# Fitting a nanobody to a diphosphokinase surface

How can a binder cover exposed leucines and valines without stranding the charged side chains beside them? That is the problem at this site on 2-amino-4-hydroxy-6-hydroxymethyldihydropteridine diphosphokinase from a Chloroflexota bacterium.

Target sequence: MPTVYLCLGSNLGDRLANIKKALRMLESRVDIHSVSSVYETEPWGLKSQPWFLNLVCAGETDLTPYTLLDFVKQIERRSGREQTVRYGPRPIDIDILLYDNRVIHSSTLHIPHPQLPHRAFVLCPLTEIAPDLKHPVSGKTVLAMLLELEDPETVRRYVETG

Starting nanobody: QVQLQESGGGLVQTGGSLRLSCKASGRDIDEYLMAWSRQAPGKQREFVASIEEDESLTYYSGSVKGRFTVSRDNAKETVYLQMNDLKPEDSAVYYCAAIRIRPFPGKIKQVGYWGRGTQVTVSS

Predicted starting complex, target first:
């Protein structure tokens, strides 16, 4: 079964609960074996927005790349139905980072995710679970990509206080 | 928070050696992976070497493997890069980094810190 890496993020409502719910929903079709810590990242653009919580997970799936995309979009849409605000931000975002060593460039799906090599909020949690994982195009490890960032955004490990 | 200060750069002839140091302050470095990267003018920053928290594992880019050695002295809060058999292609600003790979208990902490860099120039 193909190995997949997913990034889950939330900046709306109970951010941690949204992420945990999405992980449970993913388990119906993805055999998750690695989950990073939760990280907190300052939002790009508008500084007044809440900070994102995010994590990366890895697992195996029998879904094809496009059926995996449909599945994660279904999870996002299901979470959105619980919203009371029309056109508001979704409680959860799920991005496909990697699908084995596949390289896909289509109108609806880009694998590896185009932001993977450029964003600390992806590379930090991915380094935690898979520092030696290689980008299928560049051949660089996840750790090397993190260390090659010139102006990384601030990323902090999230801790719930008691 | 960690503050990193590189030193030991300078001018050296092809085939020569330099030893870079990176002094950390603010926190013990024994919980951090320590690493070196470099950037030549007009080029992308590139990974050079790293050493894990317990000193047991080191990693090197292919361009420096066999010539450079990374080491650490946690008691002195210092990481070193011994650079031997230097080539003009090694000329760059060298940056030290401290990265917290493993989760840790306690307050929210920034995952990564980068130094200001030290210039290495290798003349032909």

All structures and mutation effects here are computed predictions, not measurements. Numbering runs sequentially along each chain, without an antibody scheme, and residues are the nanobody's unless marked as the target's.

## Tyr59Asn, Ile99Val, Val111Leu

Q: How do two conservative CDR3 mutations fare alongside a CDR2 asparagine?

A: Predicted affinity falls sharply, leaving no reliable pose. In the starting design, Ile99 rests against target Leu146 and Leu147, Val111 meets target Tyr39 and Cys124, and Tyr59 lacks steady contacts. Disturbed hydrophobic packing is a plausible cause.

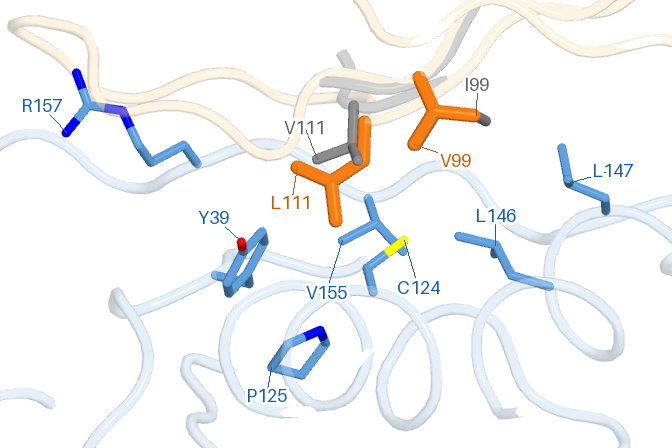
Val111Leu and Ile99Val overlaid on the earlier pose near target Tyr39 and Leu147, with old side chains gray, new ones orange and target residues blue. The close-ups each come from a single predicted structure, whose polar contacts are dashed; the text counts only contacts that most of the models share.

## Ile101Leu, Phe104Asp, Lys109Ser

Q: What if CDR3 becomes more acidic and exchanges isoleucine for its isomer?

A: The modelled interaction gets stronger, making this the current lead. Leu101 still meets target Thr127, while positions 104 and 109 lose backbone hydrogen bonds to target Arg157. Gains elsewhere may compensate: Pro103 reaches that arginine, and framework Arg45 adds a backbone hydrogen bond with target Glu150.

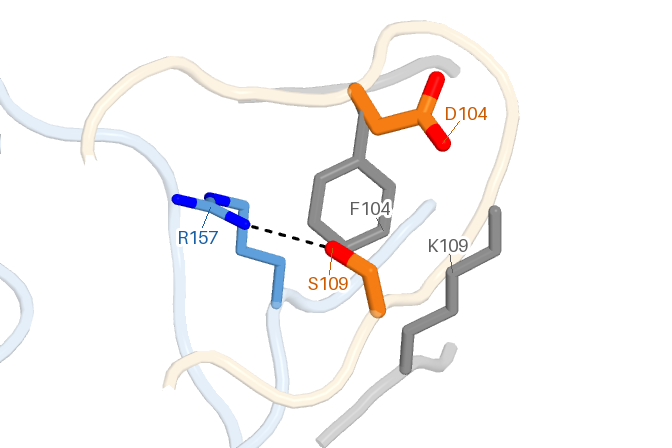
Lys109Ser and Phe104Asp beside target Arg157.

## Leu33Ser, Arg100Gly, Leu101Pro

Q: What do smaller residues do in CDR1 and CDR3?

A: They bring a large predicted loss and an uncertain pose. Leu33 and Leu101 cover target Leu143 and Thr127 in the current lead. The replacements offer less nonpolar surface and may reshape CDR3.

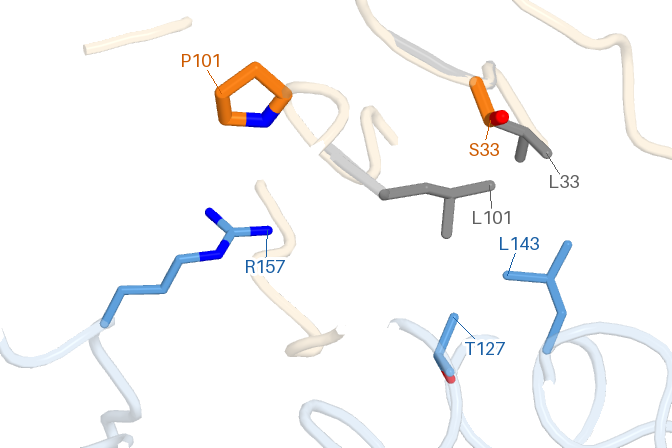
Leu101Pro and Leu33Ser overlaid on the earlier pose near target Thr127 and Leu143.

## Leu33Ala, Ala97Arg, Ser109Asn

Q: Suppose CDR1 loses bulk while CDR3 gains it?

A: The variant scores far below the current lead and cannot be placed reliably. Ala97 grazes target Leu147, so arginine may force charge against a greasy patch, while Ala33 offers target Leu143 less cover.

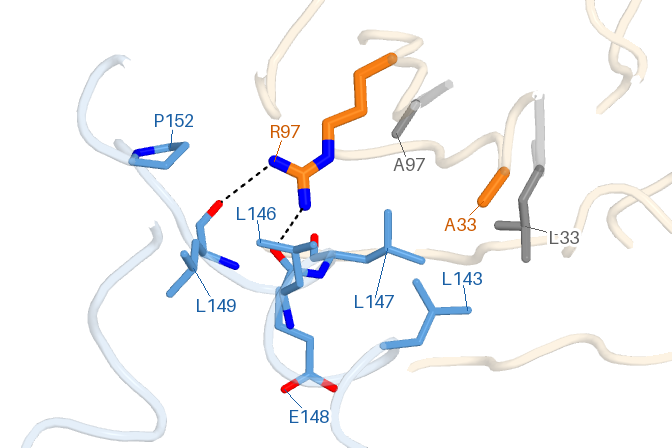
Ala97Arg and Leu33Ala near target Leu143 and Leu147.

## Leu33Ile, Ile108Tyr

Q: Does a CDR1 isomer plus a CDR3 aromatic ring matter?

A: Predicted affinity is essentially unchanged, and the current lead stays. Position 33 releases target Leu143, and position 108 trades target Arg156 and Val159 for Tyr158. These contacts appear negotiable.

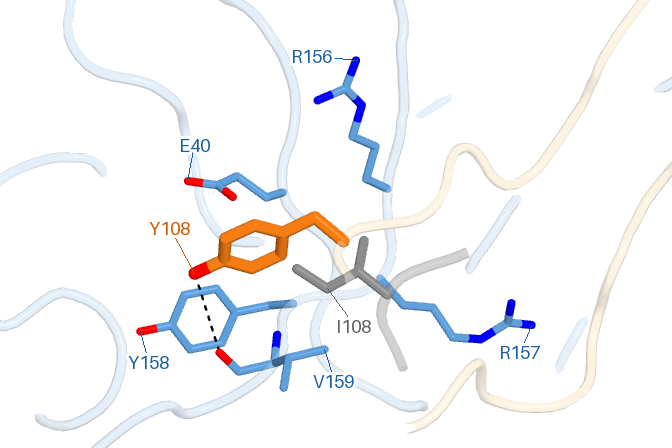
Ile108Tyr near target Arg156, Tyr158 and Val159.

## Pro103Arg, Val111Trp

Q: What follows from enlarging two CDR3 residues?

A: The modelled interaction gets much weaker, without a dependable pose. Tryptophan may crowd valine's place against target Tyr39 and Cys124. Pro103 lies against target Glu128 and Arg157, where arginine would face both attraction and repulsion.

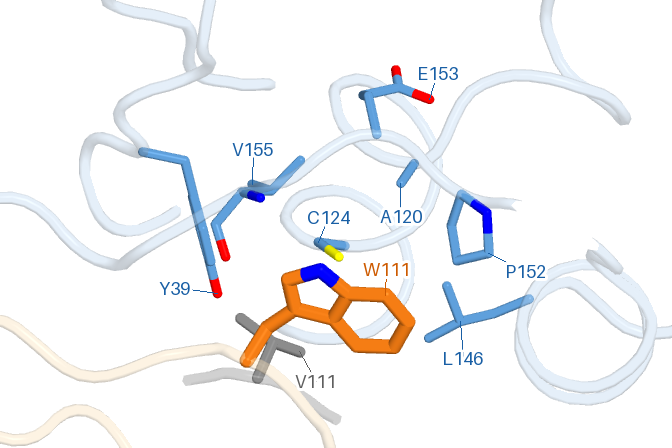
Val111Trp near target Tyr39, Cys124 and Val155.

## Arg102Val, Gly106Arg, Gln110Leu

Q: What if CDR3 relocates an arginine and adds hydrophobic groups?

A: This is expected to reduce affinity greatly. The original residues touch the target lightly at most, and no trustworthy pose emerges, so contacts do not explain the result.

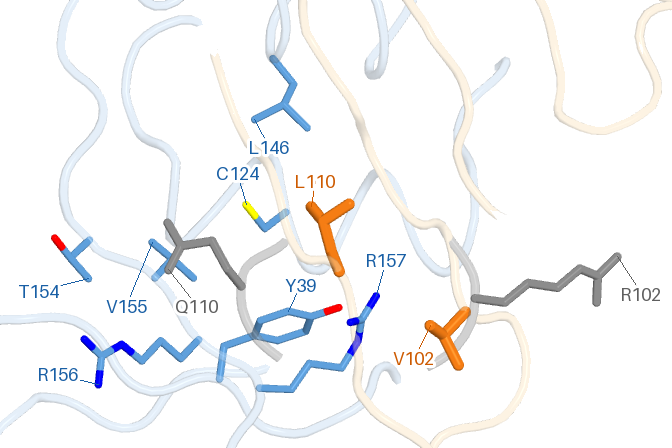
Gln110Leu and Arg102Val overlaid on the earlier pose near target Thr154 and Arg157.

## Ile99Asn, Arg100Lys, Leu101Pro

Q: How does rewriting three consecutive CDR3 residues turn out?

A: Predicted affinity drops steeply, and the pose becomes uncertain. Asparagine would put a polar amide where Ile99 covers target Leu146 and Leu147, and proline may distort the backbone near target Thr127.

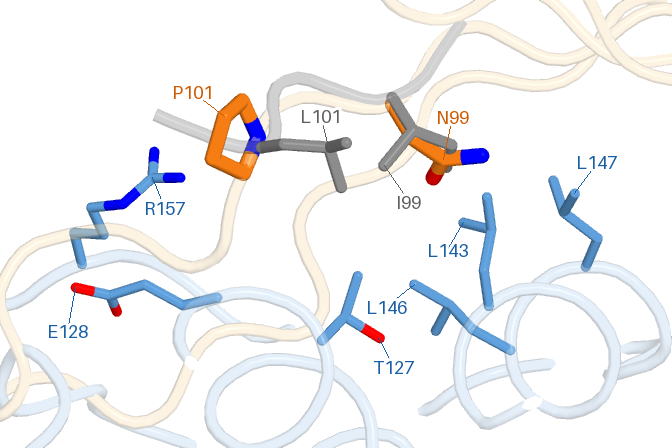
Ile99Asn and Leu101Pro overlaid on the earlier pose near target Thr127, Leu146 and Leu147.

## Pro103Arg, Gly112Val

Q: And if CDR3 gives up a proline and a glycine?

A: A large predicted loss follows, with no reliable placement. Gly112 has no steady partner, though valine could restrict its backbone. Arginine again replaces the proline beside target Glu128 and Arg157, making it a suspect without isolating it.

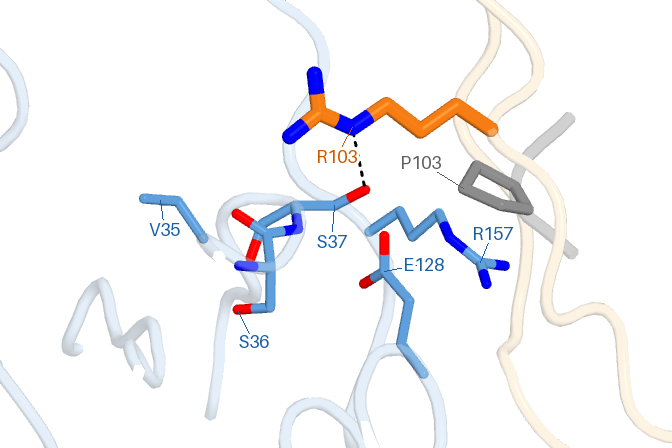
Pro103Arg with target Glu128 and Arg157.

## Ala35Met, Arg100Asp, Leu101Lys

Q: What comes of a longer CDR1 side chain and rearranged CDR3 charges?

A: The design scores far below the current lead, its pose unresolved. Methionine may overfill Ala35's space against target Leu147, and burying lysine against target Thr127 could cost favorable hydration.

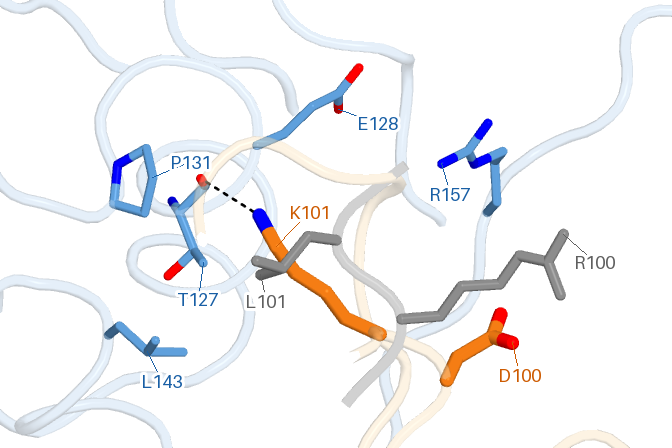
Leu101Lys and Arg100Asp near target Thr127 and Glu128.

## Tyr59Trp, Leu101Ile, Pro103Gly

Q: How does a larger CDR2 ring combine with isoleucine and glycine in CDR3?

A: Predicted affinity rises, and all three mutations carry forward. Ile101 keeps target Thr127, adds target Cys124 and Glu128, and makes a backbone hydrogen bond to target Arg157. Gly103 surrenders proline's contacts but may let the loop settle differently. Trp59 has no steady partner.

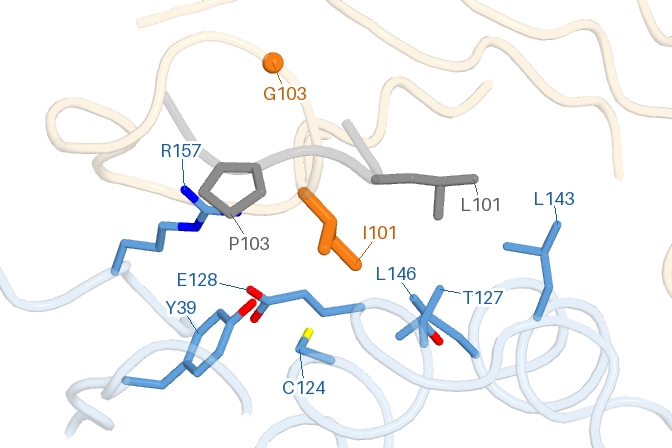
Leu101Ile and Pro103Gly near target Cys124, Thr127, Glu128 and Arg157.

## Ser50Trp, Ile99Val, Ser109Ala

Q: Suppose CDR2 grows while CDR3 is trimmed?

A: The modelled interaction weakens greatly, leaving no credible pose. Ser50 has no steady contact, but tryptophan may not fit there, and valine offers target Leu146 and Leu147 less surface. Ser109 bonds to target Arg157 through its backbone, which alanine could also do.

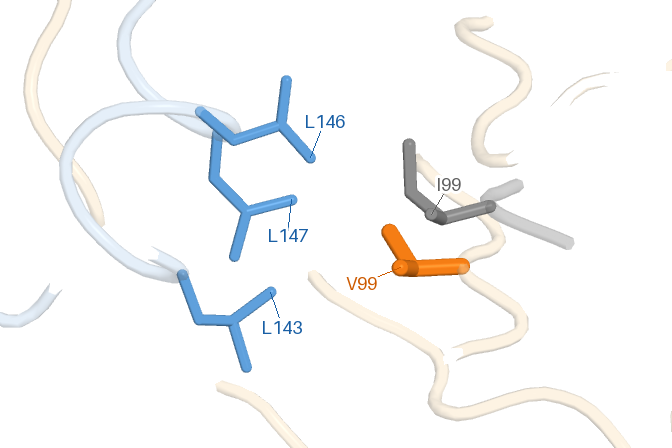
Ile99Val near target Leu143, Leu146 and Leu147.

## Leu57Lys, Ile108Pro

Q: What do a CDR2 charge and a CDR3 proline bring?

A: They bring a predicted gain and become part of the current lead. Both positions previously lack steady contacts. Now Lys57 forms a salt bridge with target Asp132, and Pro108 rests on target Val159. Trp59 also hydrogen-bonds to that aspartate and joins Leu33 against target Leu143, so the benefit may be shared.

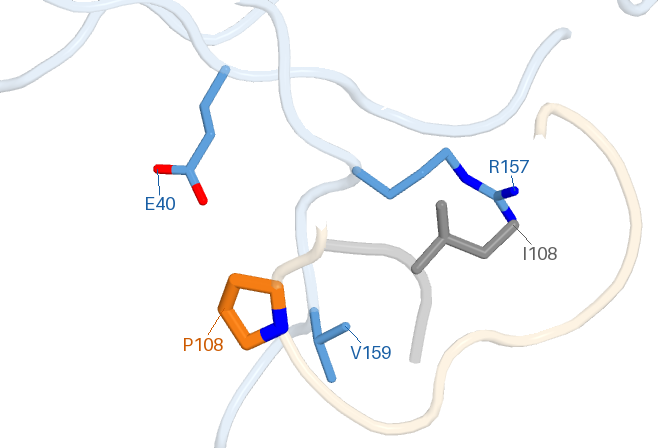
Ile108Pro near target Val159, with the old binder overlaid on the new pose.

## Ser50Glu, Val111Ala

Q: What about an acid in CDR2 and a shorter residue in CDR3?

A: Predicted affinity falls heavily, and the pose is unreliable. Alanine would shrink Val111's packing against target Tyr39, Cys124 and Val155 through Arg157. Glutamate may place charge beside target Leu143 and Leu147, which Ser50 only brushes.

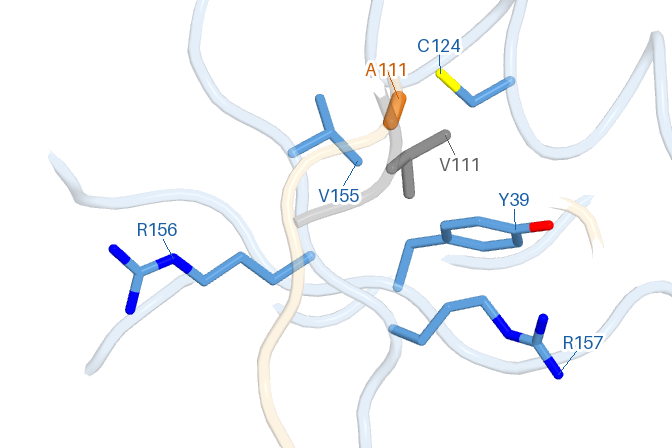
Val111Ala overlaid on the earlier pose near target Tyr39, Cys124 and Val155.

## Trp59Tyr, Arg102Pro, Gly103Arg

Q: What if tyrosine returns to CDR2 while CDR3's arginine shifts along?

A: The variant scores far below the current lead. Tyr59 loses tryptophan's contacts with target Asp132 and Leu143, Lys57's salt bridge disappears, and Arg103 lacks glycine's backbone hydrogen bond to target Arg157. Pro102's new packing against target Tyr39 and Arg157 apparently cannot compensate.

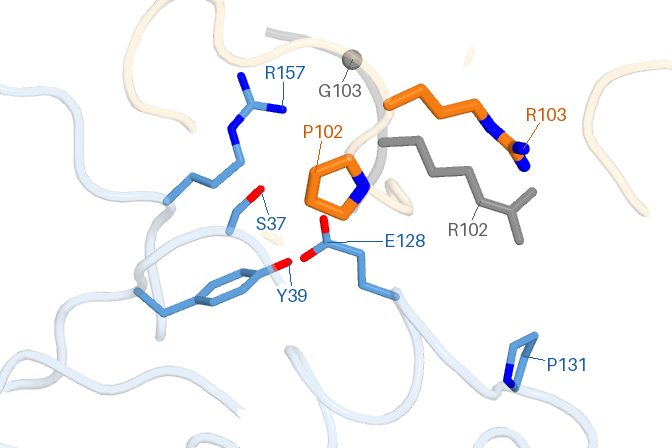
Arg102Pro and Gly103Arg near target Tyr39 and Arg157.

## Gln110Leu, Val111Trp

Q: How does a more hydrophobic end to CDR3 fare?

A: It is expected to reduce affinity sharply, with no dependable pose. Gln110 normally lies against target Thr154, and Val111 pairs backbones with target Val155. Tryptophan's bulk may prevent that close approach.

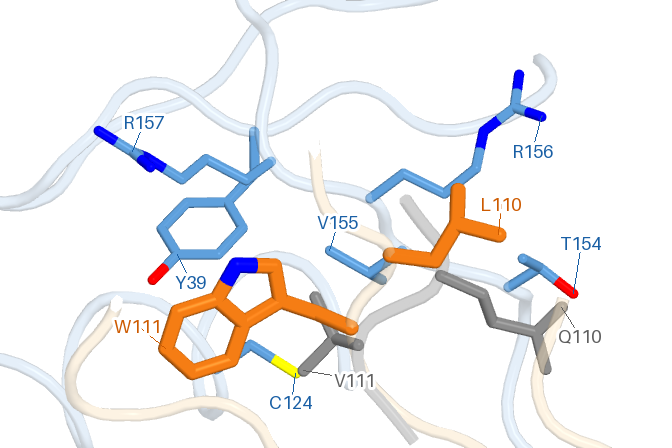
Val111Trp and Gln110Leu near target Tyr39, Thr154 and Val155.

## Ala97Leu, Ile99Val, Ile101Leu

Q: What happens when CDR3 redistributes its aliphatic bulk?

A: Predicted affinity holds about level, so the current lead stays. Val99 retreats from target Leu146 and Leu147, while Leu97 settles against the latter and Leu101 adds target Tyr39 and Cys124. Neighbors may thus make up for a smaller residue 99.

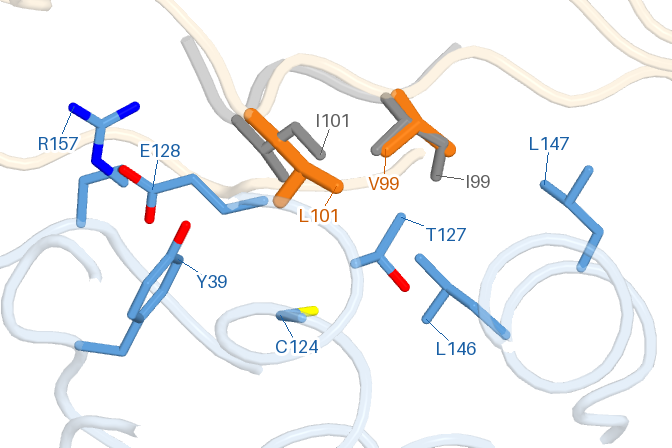
Ile101Leu and Ile99Val near target Tyr39, Cys124, Leu146 and Leu147.

## The resulting design

The best design carries Leu57Lys, Tyr59Trp, Pro103Gly, Phe104Asp, Ile108Pro and Lys109Ser, with isoleucine restored at 101. It scores far above the start, with a confidently predicted interface.

Final sequence: QVQLQESGGGLVQTGGSLRLSCKASGRDIDEYLMAWSRQAPGKQREFVASIEEDESKTWYSGSVKGRFTVSRDNAKETVYLQMNDLKPEDSAVYYCAAIRIRGDPGKPSQVGYWGRGTQVTVSS

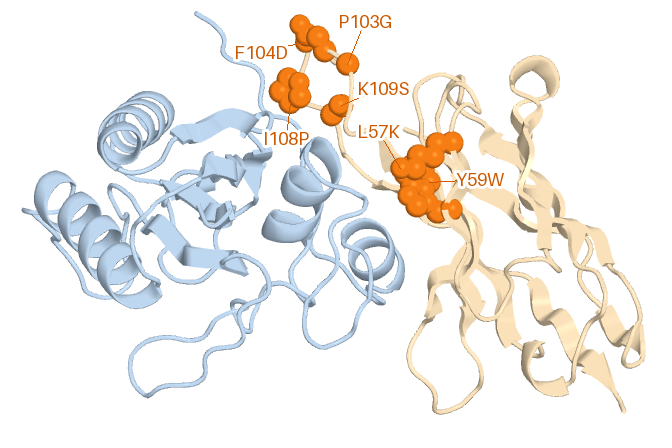
The final complex, with the target pale blue, the binder pale orange and side chains that differ from the start as orange spheres.

## What this target wants

The predictions favor a closely fitted aliphatic core: valine at 111 against target Tyr39 and Cys124, isoleucine or leucine at 101 against target Thr127, and Ile99 with Ala35 over target Leu147. Framework Gln39, Arg45 and Phe47, never varied, cover the patch around target Glu148 and Glu150.

Around that core, they favor Lys57 and Trp59 facing target Asp132, Pro108 on target Val159, and backbone hydrogen bonds from Gly103, Ser109 and Val111 to the target strand bearing Val155 and Arg157.

They disfavor combinations that resize 111, put arginine at 103 or proline at 101, enlarge 50, or bring polar groups to 97, 99 or 101. Because every trial changes several residues, each of these preferences remains an inference.